# Fitting a minibinder to a MerR family regulator

The site on this MerR family transcriptional regulator from Enterococcaceae poses a mixed chemical problem. Exposed tyrosines and an isoleucine offer nonpolar surface, but they lie among arginines, lysines and small polar groups. A binder has to cover the former while giving the latter partners to replace the water it displaces.

Target sequence: MYRIKKVSELTHISISTLRYYEELNLLTPSRTNTNYREYSEKDIEWINFIKRIKATGMSLKDIQLYSELRNKGDETILERMDMLDKQKSLLKEQMKAIQNDISFIEEKEEIYQKMLER

Starting binder, 72 residues: ESFISQLLQRLREYDLSDDMSEAVAAILFAAADEDDEDEDELREEYEEFSRENPEAAQIAERIVAEVKAEEQ

Computed backbone of the complex, before any changes:
């Protein structure tokens, strides 16, 4: 079990942000007899998942919904997969837009290259 | 209803981006959380985050002032 300072060091997430995630019900650490937060290894794995899925651009609101579904257990696996699939589709659309922008720049570079060859 | 809960409710009313909302919330927790765990670390986070994001710090200060005014 880990105290919040150690969790912050391991996850590279500030103590204040970990407290904010608790207020959002993204984290539900247990408490010691002296009322200090303690985190399991599974809690750390979950925190790292939040960090990673957040990096894909999923909103905190959707991450909260995902967390609620996860807490209900295996009966929500299909719903959670659907949320991840939707996020994947958004990322694929972004990738296509980036590819189109690269093609636009390549066309302009080709025009200038032809100008230099004269 | 806790003080931090009132601050976060007011923060939602600002309709900020997720990134700005998270930055403001981190400052609010660092400055205003009444839980005594790791007070020294939270104070250091407050000073660092306020320096790194002055806009978020200004919004956090405004929210604190607004909520305190309503309590009186």
């Amino acid at each position: 079990m880990y105290r919040i300072k150690k969790v912050s060091e391991l996850t590279h997430i500030s103590i204040s942000t970990l407290r904010y995630y608790e207020e959002l019900n993204l984290l539900t650490p247990s408490r010691t007899n002296t009322n200090y937060r303690e985190y399991s290894e599974k809690d750390i794995e979950w925190i790292n998942f939040i960090k990673r899925i957040k990096a894909t651009g999923m909103s905190l609101k959707d991450i909260q919904l995902y967390s609620e579904l996860r807490n209900k257990g295996d009966e929500t696996i299909l719903e959670r997969m659907d949320m991840l699939d939707k996020q994947k589709s958004l990322l694929k659309e972004q990738m296509k837009a980036i590819q189109n922008d690269i093609s636009f720049i390549e066309e302009k570079e080709e025009i200038y290259q032809k100008m230099l060859e004269r | 209803e806790s003080f931090i809960s009132q601050l976060l409710q007011r923060l939602r009313e600002y309709d900020l981006s997720d990134d700005m909302s998270e930055a403001v919330a981190a400052i609010l927790f660092a400055a205003a959380d009444e839980d005594d765990e790791d007070e020294d670390e939270l104070r250091e986070e407050y000073e660092e985050f306020s320096r790194e994001n002055p806009e978020a710090a200004q919004i956090a200060e405004r929210i604190v002032a607004e909520v305190k005014a309503e309590e009186q």

All structures and effects here are computed, not measured, and come from comparing predicted interfaces. Each step is judged against the reference, the best design up to that point.

## Helix 2 and the acidic loop

Q: What happens when the binder takes Ala25 to Phe, Asp35 to Asn and Asp38 to Glu together?

A: Predicted affinity decreases. Phe25 extends from target Tyr20 to Arg19 and Glu23, while binder Phe29 loses Tyr20 and Glu23. Neutral Asn35 gives up salt bridges to target Arg19, Arg31 and Arg37, and Glu38 adds target Ile4 to its Ile15 contact. Crowding or lost charge could each be responsible.

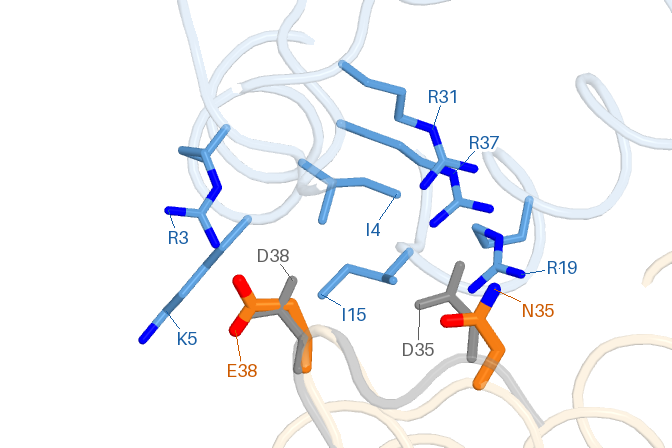
Asp38 to Glu and Asp35 to Asn near target Ile15, Arg19, Arg31 and Arg37, with old side chains gray, new ones orange and target residues blue. Only one of the repeated predictions is pictured each time, with dashes for its possible hydrogen bonds; the text counts only contacts that most of the models share.

Q: How does binder Ala30 to Asn fare?

A: It is predicted to be severely damaging, and the binder can no longer be placed reliably. Ala30 only grazes target Ser16, so there may be little room for a larger, polar group.

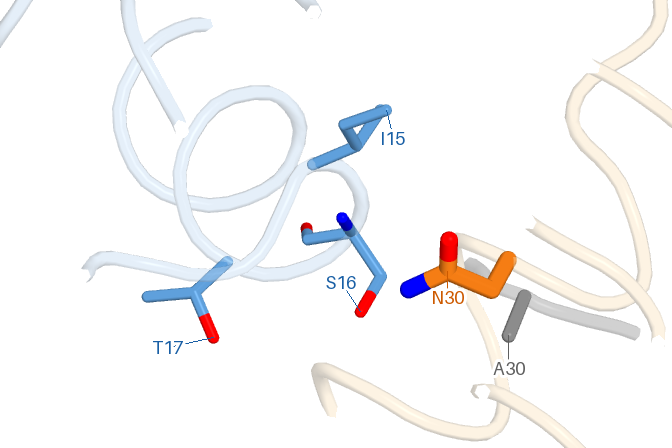
Ala30 to Asn, laid onto the earlier pose, beside target Ile15, Ser16 and Thr17.

Q: What does Ser21 to Thr do in the binder's helix 2?

A: The modelled interface improves, and this design becomes the reference. Ser21 has no consistent contact, whereas Thr21 brushes target Tyr20 and binder Glu22 stops packing on that ring. The added methyl group may help, but so light a touch explains little.

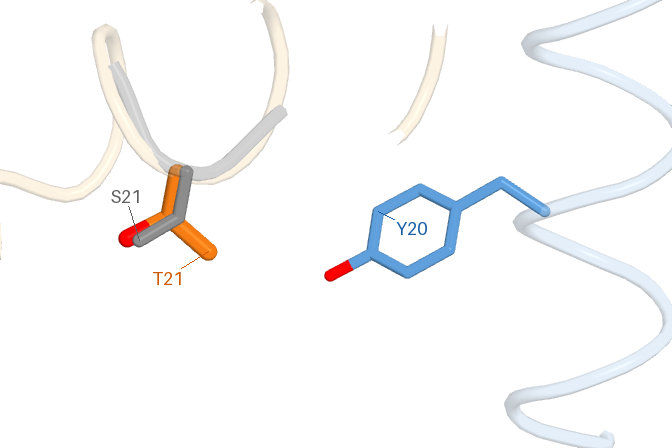
Ser21 to Thr beside target Tyr20.

## Around target Tyr20 and Glu23

Q: What follows from binder Ile4 to Val, Leu8 to Ile and Asp36 to Gly?

A: The trio is predicted to be tolerated, without displacing the reference. In helix 1, Val4 loses a faint touch on target Glu23, and Ile8 keeps Tyr20 but drops Glu23. Loop position 36 has no lasting contact either way.

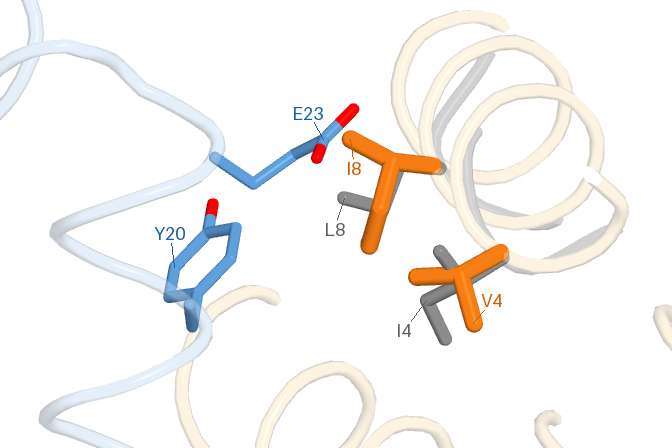
Leu8 to Ile and Ile4 to Val near target Tyr20 and Glu23.

Q: What is the effect of binder Phe29 to Tyr?

A: The modelled interaction gets weaker. Both rings lie against target Ser16, Arg19, Tyr20 and Glu23, and the new hydroxyl adds a hydrogen bond to Glu23. That bond may not repay the cost of extra bulk and of stripping water from polar groups.

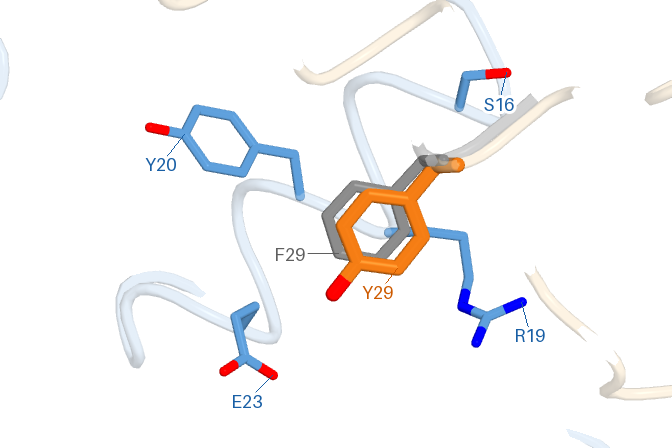
Phe29 to Tyr against target Ser16, Arg19, Tyr20 and Glu23.

Q: And binder Phe29 to Val?

A: Predicted affinity increases, and Val29 joins Thr21 in the reference. Valine still packs on target Ser16, Arg19 and Tyr20, although the Glu23 contact goes, as does binder Ala26's backbone hydrogen bond to Ser16. A compact nonpolar group seems to fit here better than a ring.

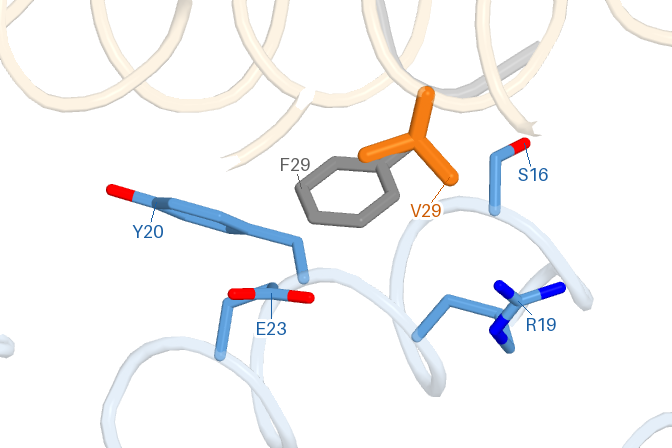
Phe29 to Val against target Ser16, Arg19, Tyr20 and Glu23.

Q: What comes of binder Val29 to Arg, Glu41 to Val and Arg43 to Pro?

A: The modelled interface deteriorates sharply, leaving no trustworthy arrangement of the chains. Arg29 would bring positive charge near target Arg19. Val41 cannot keep the glutamate's salt bridge to target Lys5, and proline may disrupt helix 3. Any of these could contribute.

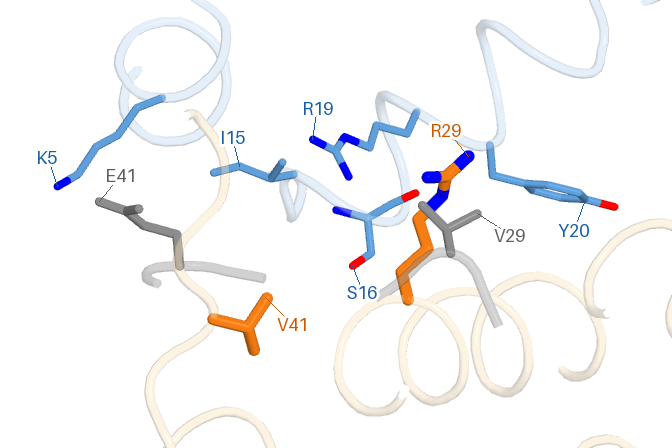
Val29 to Arg and Glu41 to Val with target Lys5, Ile15, Ser16, Arg19 and Tyr20.

Q: What does binder Ile4 to Val do alone?

A: Predicted affinity is essentially unchanged, and the reference keeps Ile4. Either side chain merely skims target Glu23, so one carbon seems to matter little.

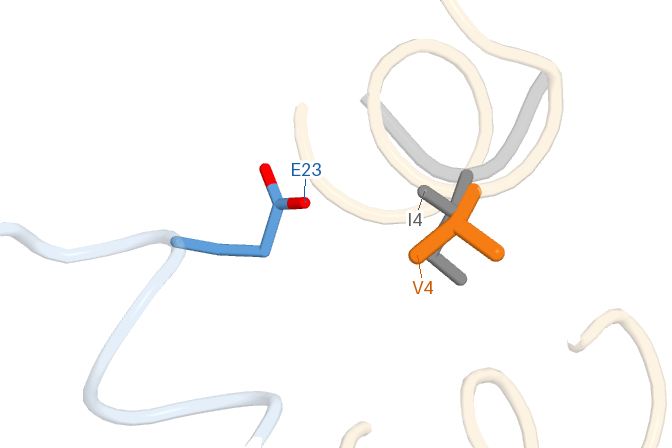
Ile4 to Val near target Glu23.

Q: How about Ser5 to Arg in the binder's helix 1?

A: The modelled interaction holds level, so Ser5 stays. A marginal contact with target Glu23 becomes a salt bridge, and binder Asp18 gains a contact with target Ser59. If the new charge pair is exposed, water may offset its benefit.

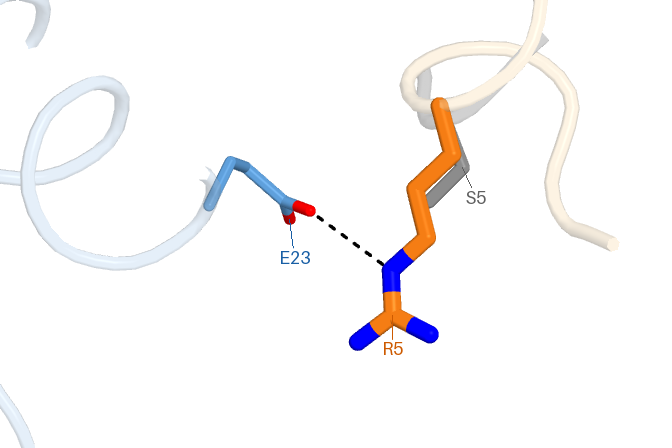
Ser5 to Arg beside target Glu23.

## The target's basic patch and the surface around Ser16

Q: What results from Glu37 to Met in the binder's loop?

A: Predicted affinity decreases steeply. Glu37 forms salt bridges with target Arg3 and Arg37 and a hydrogen bond to the latter's backbone, while methionine only rests on target Asn35 and Tyr36. Binder Asp36 picks up target Arg19 and Arg37, but binder Asp35 and Glu41 lose their salt bridges. The carboxylate probably positions this whole stretch.

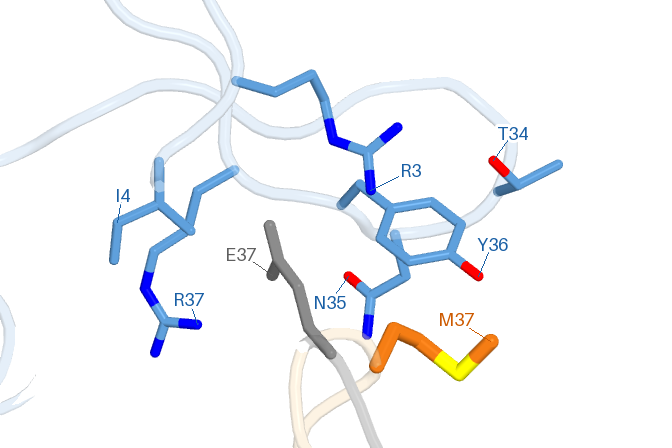
Glu37 to Met among target Arg3, Asn35, Tyr36 and Arg37.

Q: What happens with binder Val29 to Ala?

A: The modelled interaction gets much weaker. Alanine reaches target Ser16 but loses Arg19 and Tyr20. Taken with the two aromatic variants, this suggests that the position needs an intermediate size.

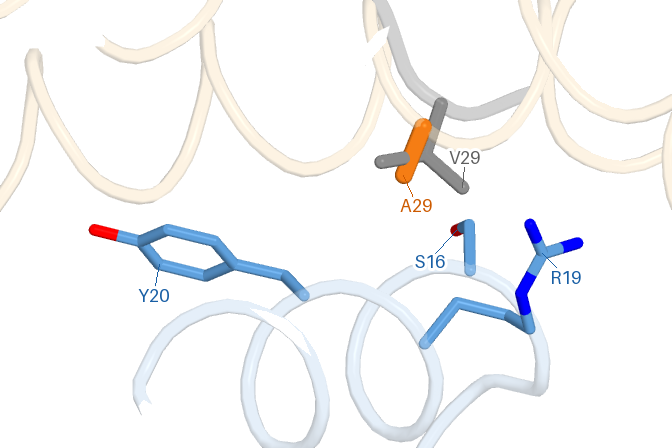
Val29 to Ala near target Ser16, Arg19 and Tyr20.

Q: How do binder Ala30 to Gln, Asp35 to Glu and Glu45 to Leu fare together?

A: They are predicted to be highly damaging, and the binder's placement becomes uncertain. Gln30 enlarges a residue beside target Ser16, and Glu35 lengthens the acid paired with target Arg37. Leu45 cannot make the glutamate's hydrogen bonds to target Ile15 and Ser16. This step cannot separate their effects.

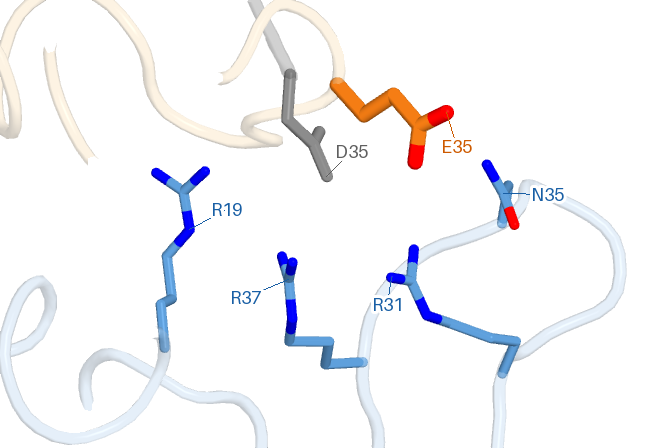
Asp35 to Glu near target Arg19, Arg31, Asn35 and Arg37.

## The flanks of target Tyr20

Q: What is the effect of binder Ala25 to Leu?

A: The modelled interface deteriorates badly, with no dependable docking. Ala25 sits against target Tyr20, and its small size may allow the helices to meet closely. Phe25 also appears in a poorer design, but that one still docks, so bulk alone is an incomplete explanation.

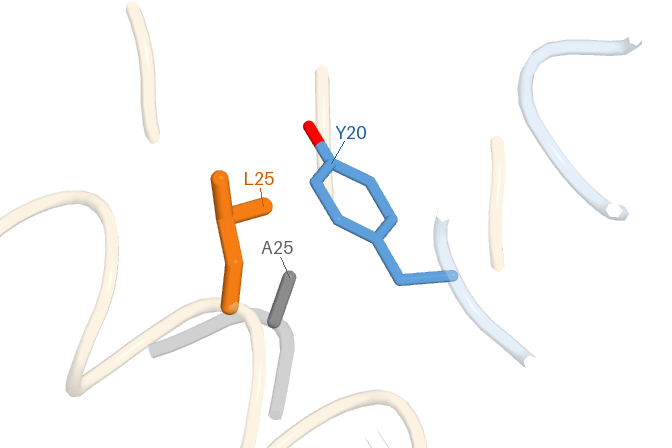
Ala25 to Leu beside target Tyr20.

Q: What does binder Leu8 to Phe do?

A: Predicted affinity decreases. Both residues pack on target Tyr20 and Glu23, so the contacts do not explain the loss. A rigid ring may fit less well than leucine or the isoleucine tolerated earlier.

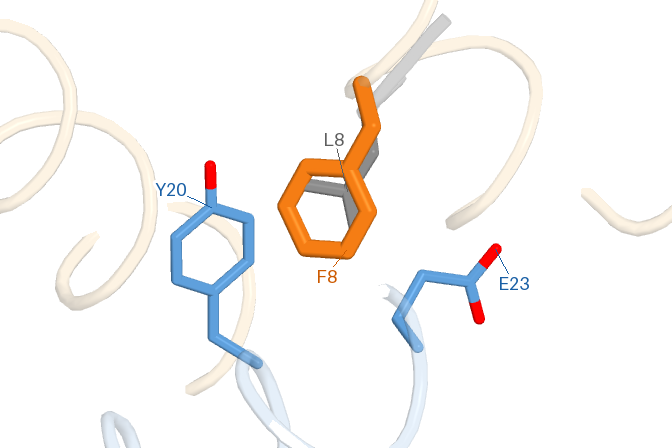
Leu8 to Phe against target Tyr20 and Glu23.

## Helix 3 and the edges of the site

Q: What does binder Glu45 to Leu do alone?

A: The modelled interaction gets far weaker. Glu45 packs on target Ser14 and Ile15 and hydrogen-bonds to Ser16 and the backbone of Ile15 and Ser16. Leucine retains only the Ile15 packing, and binder Ala26's regained backbone bond to Ser16 does not compensate. The carboxylate likely caps the start of this target helix, where backbone NH groups need partners.

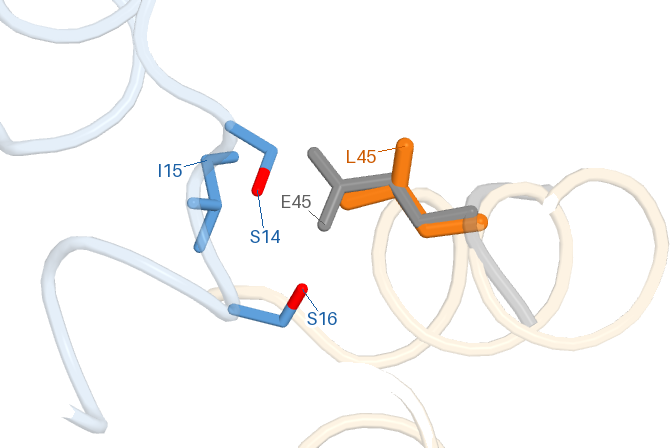
Glu45 to Leu at target Ser14, Ile15 and Ser16.

Q: What follows from binder Asp18 to Asn, Glu22 to Gln and Asp38 to Arg?

A: The combination is predicted to be very damaging and yields no credible complex. Asp18 lightly touches target Ser59 and Leu60. Gln22 lacks the charge for the salt bridge to target Lys54, and Arg38 would sit near target Lys5. Removing three acids opposite a basic surface is a plausible cause, though none is tested singly.

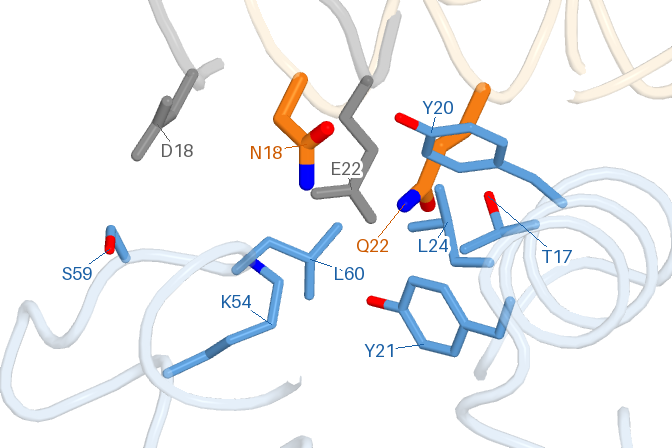
Glu22 to Gln and Asp18 to Asn, laid onto the earlier pose, near target Tyr21, Lys54, Ser59 and Leu60.

Q: What comes of binder Ile4 to Val, Asp38 to Val and Phe49 to His?

A: The modelled interface improves, and all three enter the reference. Val4 now packs on target Glu23, and Val38 turns a glancing contact with target Ile15 into nonpolar packing. His49 trades packing on target Ser14 for a hydrogen bond to Ser16. Binder Glu37 loses its bonds to target Arg37 but keeps Arg3. Since Val4 alone is neutral, the gain probably involves position 38, 49 or both.

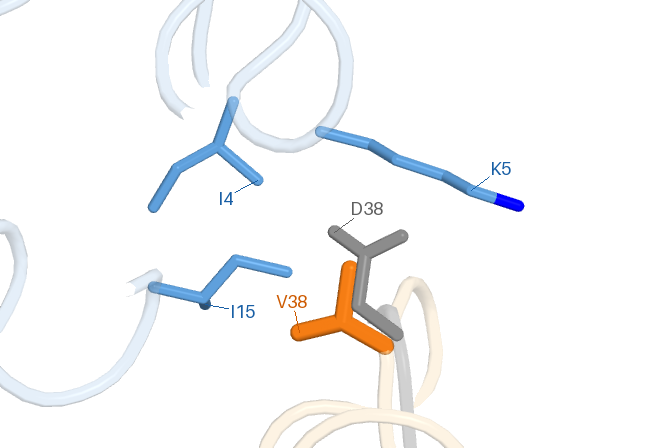
Asp38 to Val beside target Ile4, Lys5 and Ile15.

## The whole interface

The best design carries Ile4 to Val, Ser21 to Thr, Phe29 to Val, Asp38 to Val and Phe49 to His. Its interface is modelled with confidence, and its predicted affinity is far above that of the starting binder.

Final binder: ESFVSQLLQRLREYDLSDDMTEAVAAILVAAADEDDEVEDELREEYEEHSRENPEAAQIAERIVAEVKAEEQ

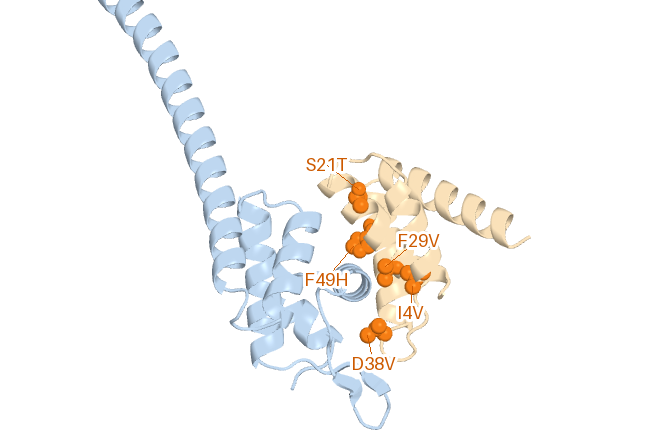
The final complex, with the target pale blue, the binder pale orange and side chains that differ from the start as orange spheres.

The predictions favor a binder with well-placed acids. Its Glu45 should meet the target's Ile15 and Ser16 backbone, and its Glu37 should face target Arg3. Nonpolar replacements at either position are predicted to be very costly. Binder Glu22, Asp33, Asp35 and Glu41 pair with target Lys54, Arg19, Arg37 and Lys5 respectively, though their individual worth is untested.

Around target Tyr20, the predictions favor modest side chains on the binder: Leu8, Thr21, Ala25 and Val29. Binder Val38 and Leu42 cover target Ile15 and His49 bonds to target Ser16, although none of these three is assessed alone. They disfavor aromatic rings at binder positions 8 and 29, alanine at 29 and larger residues at 25 or 30. An added hydrogen bond or salt bridge to target Glu23 brings no predicted gain.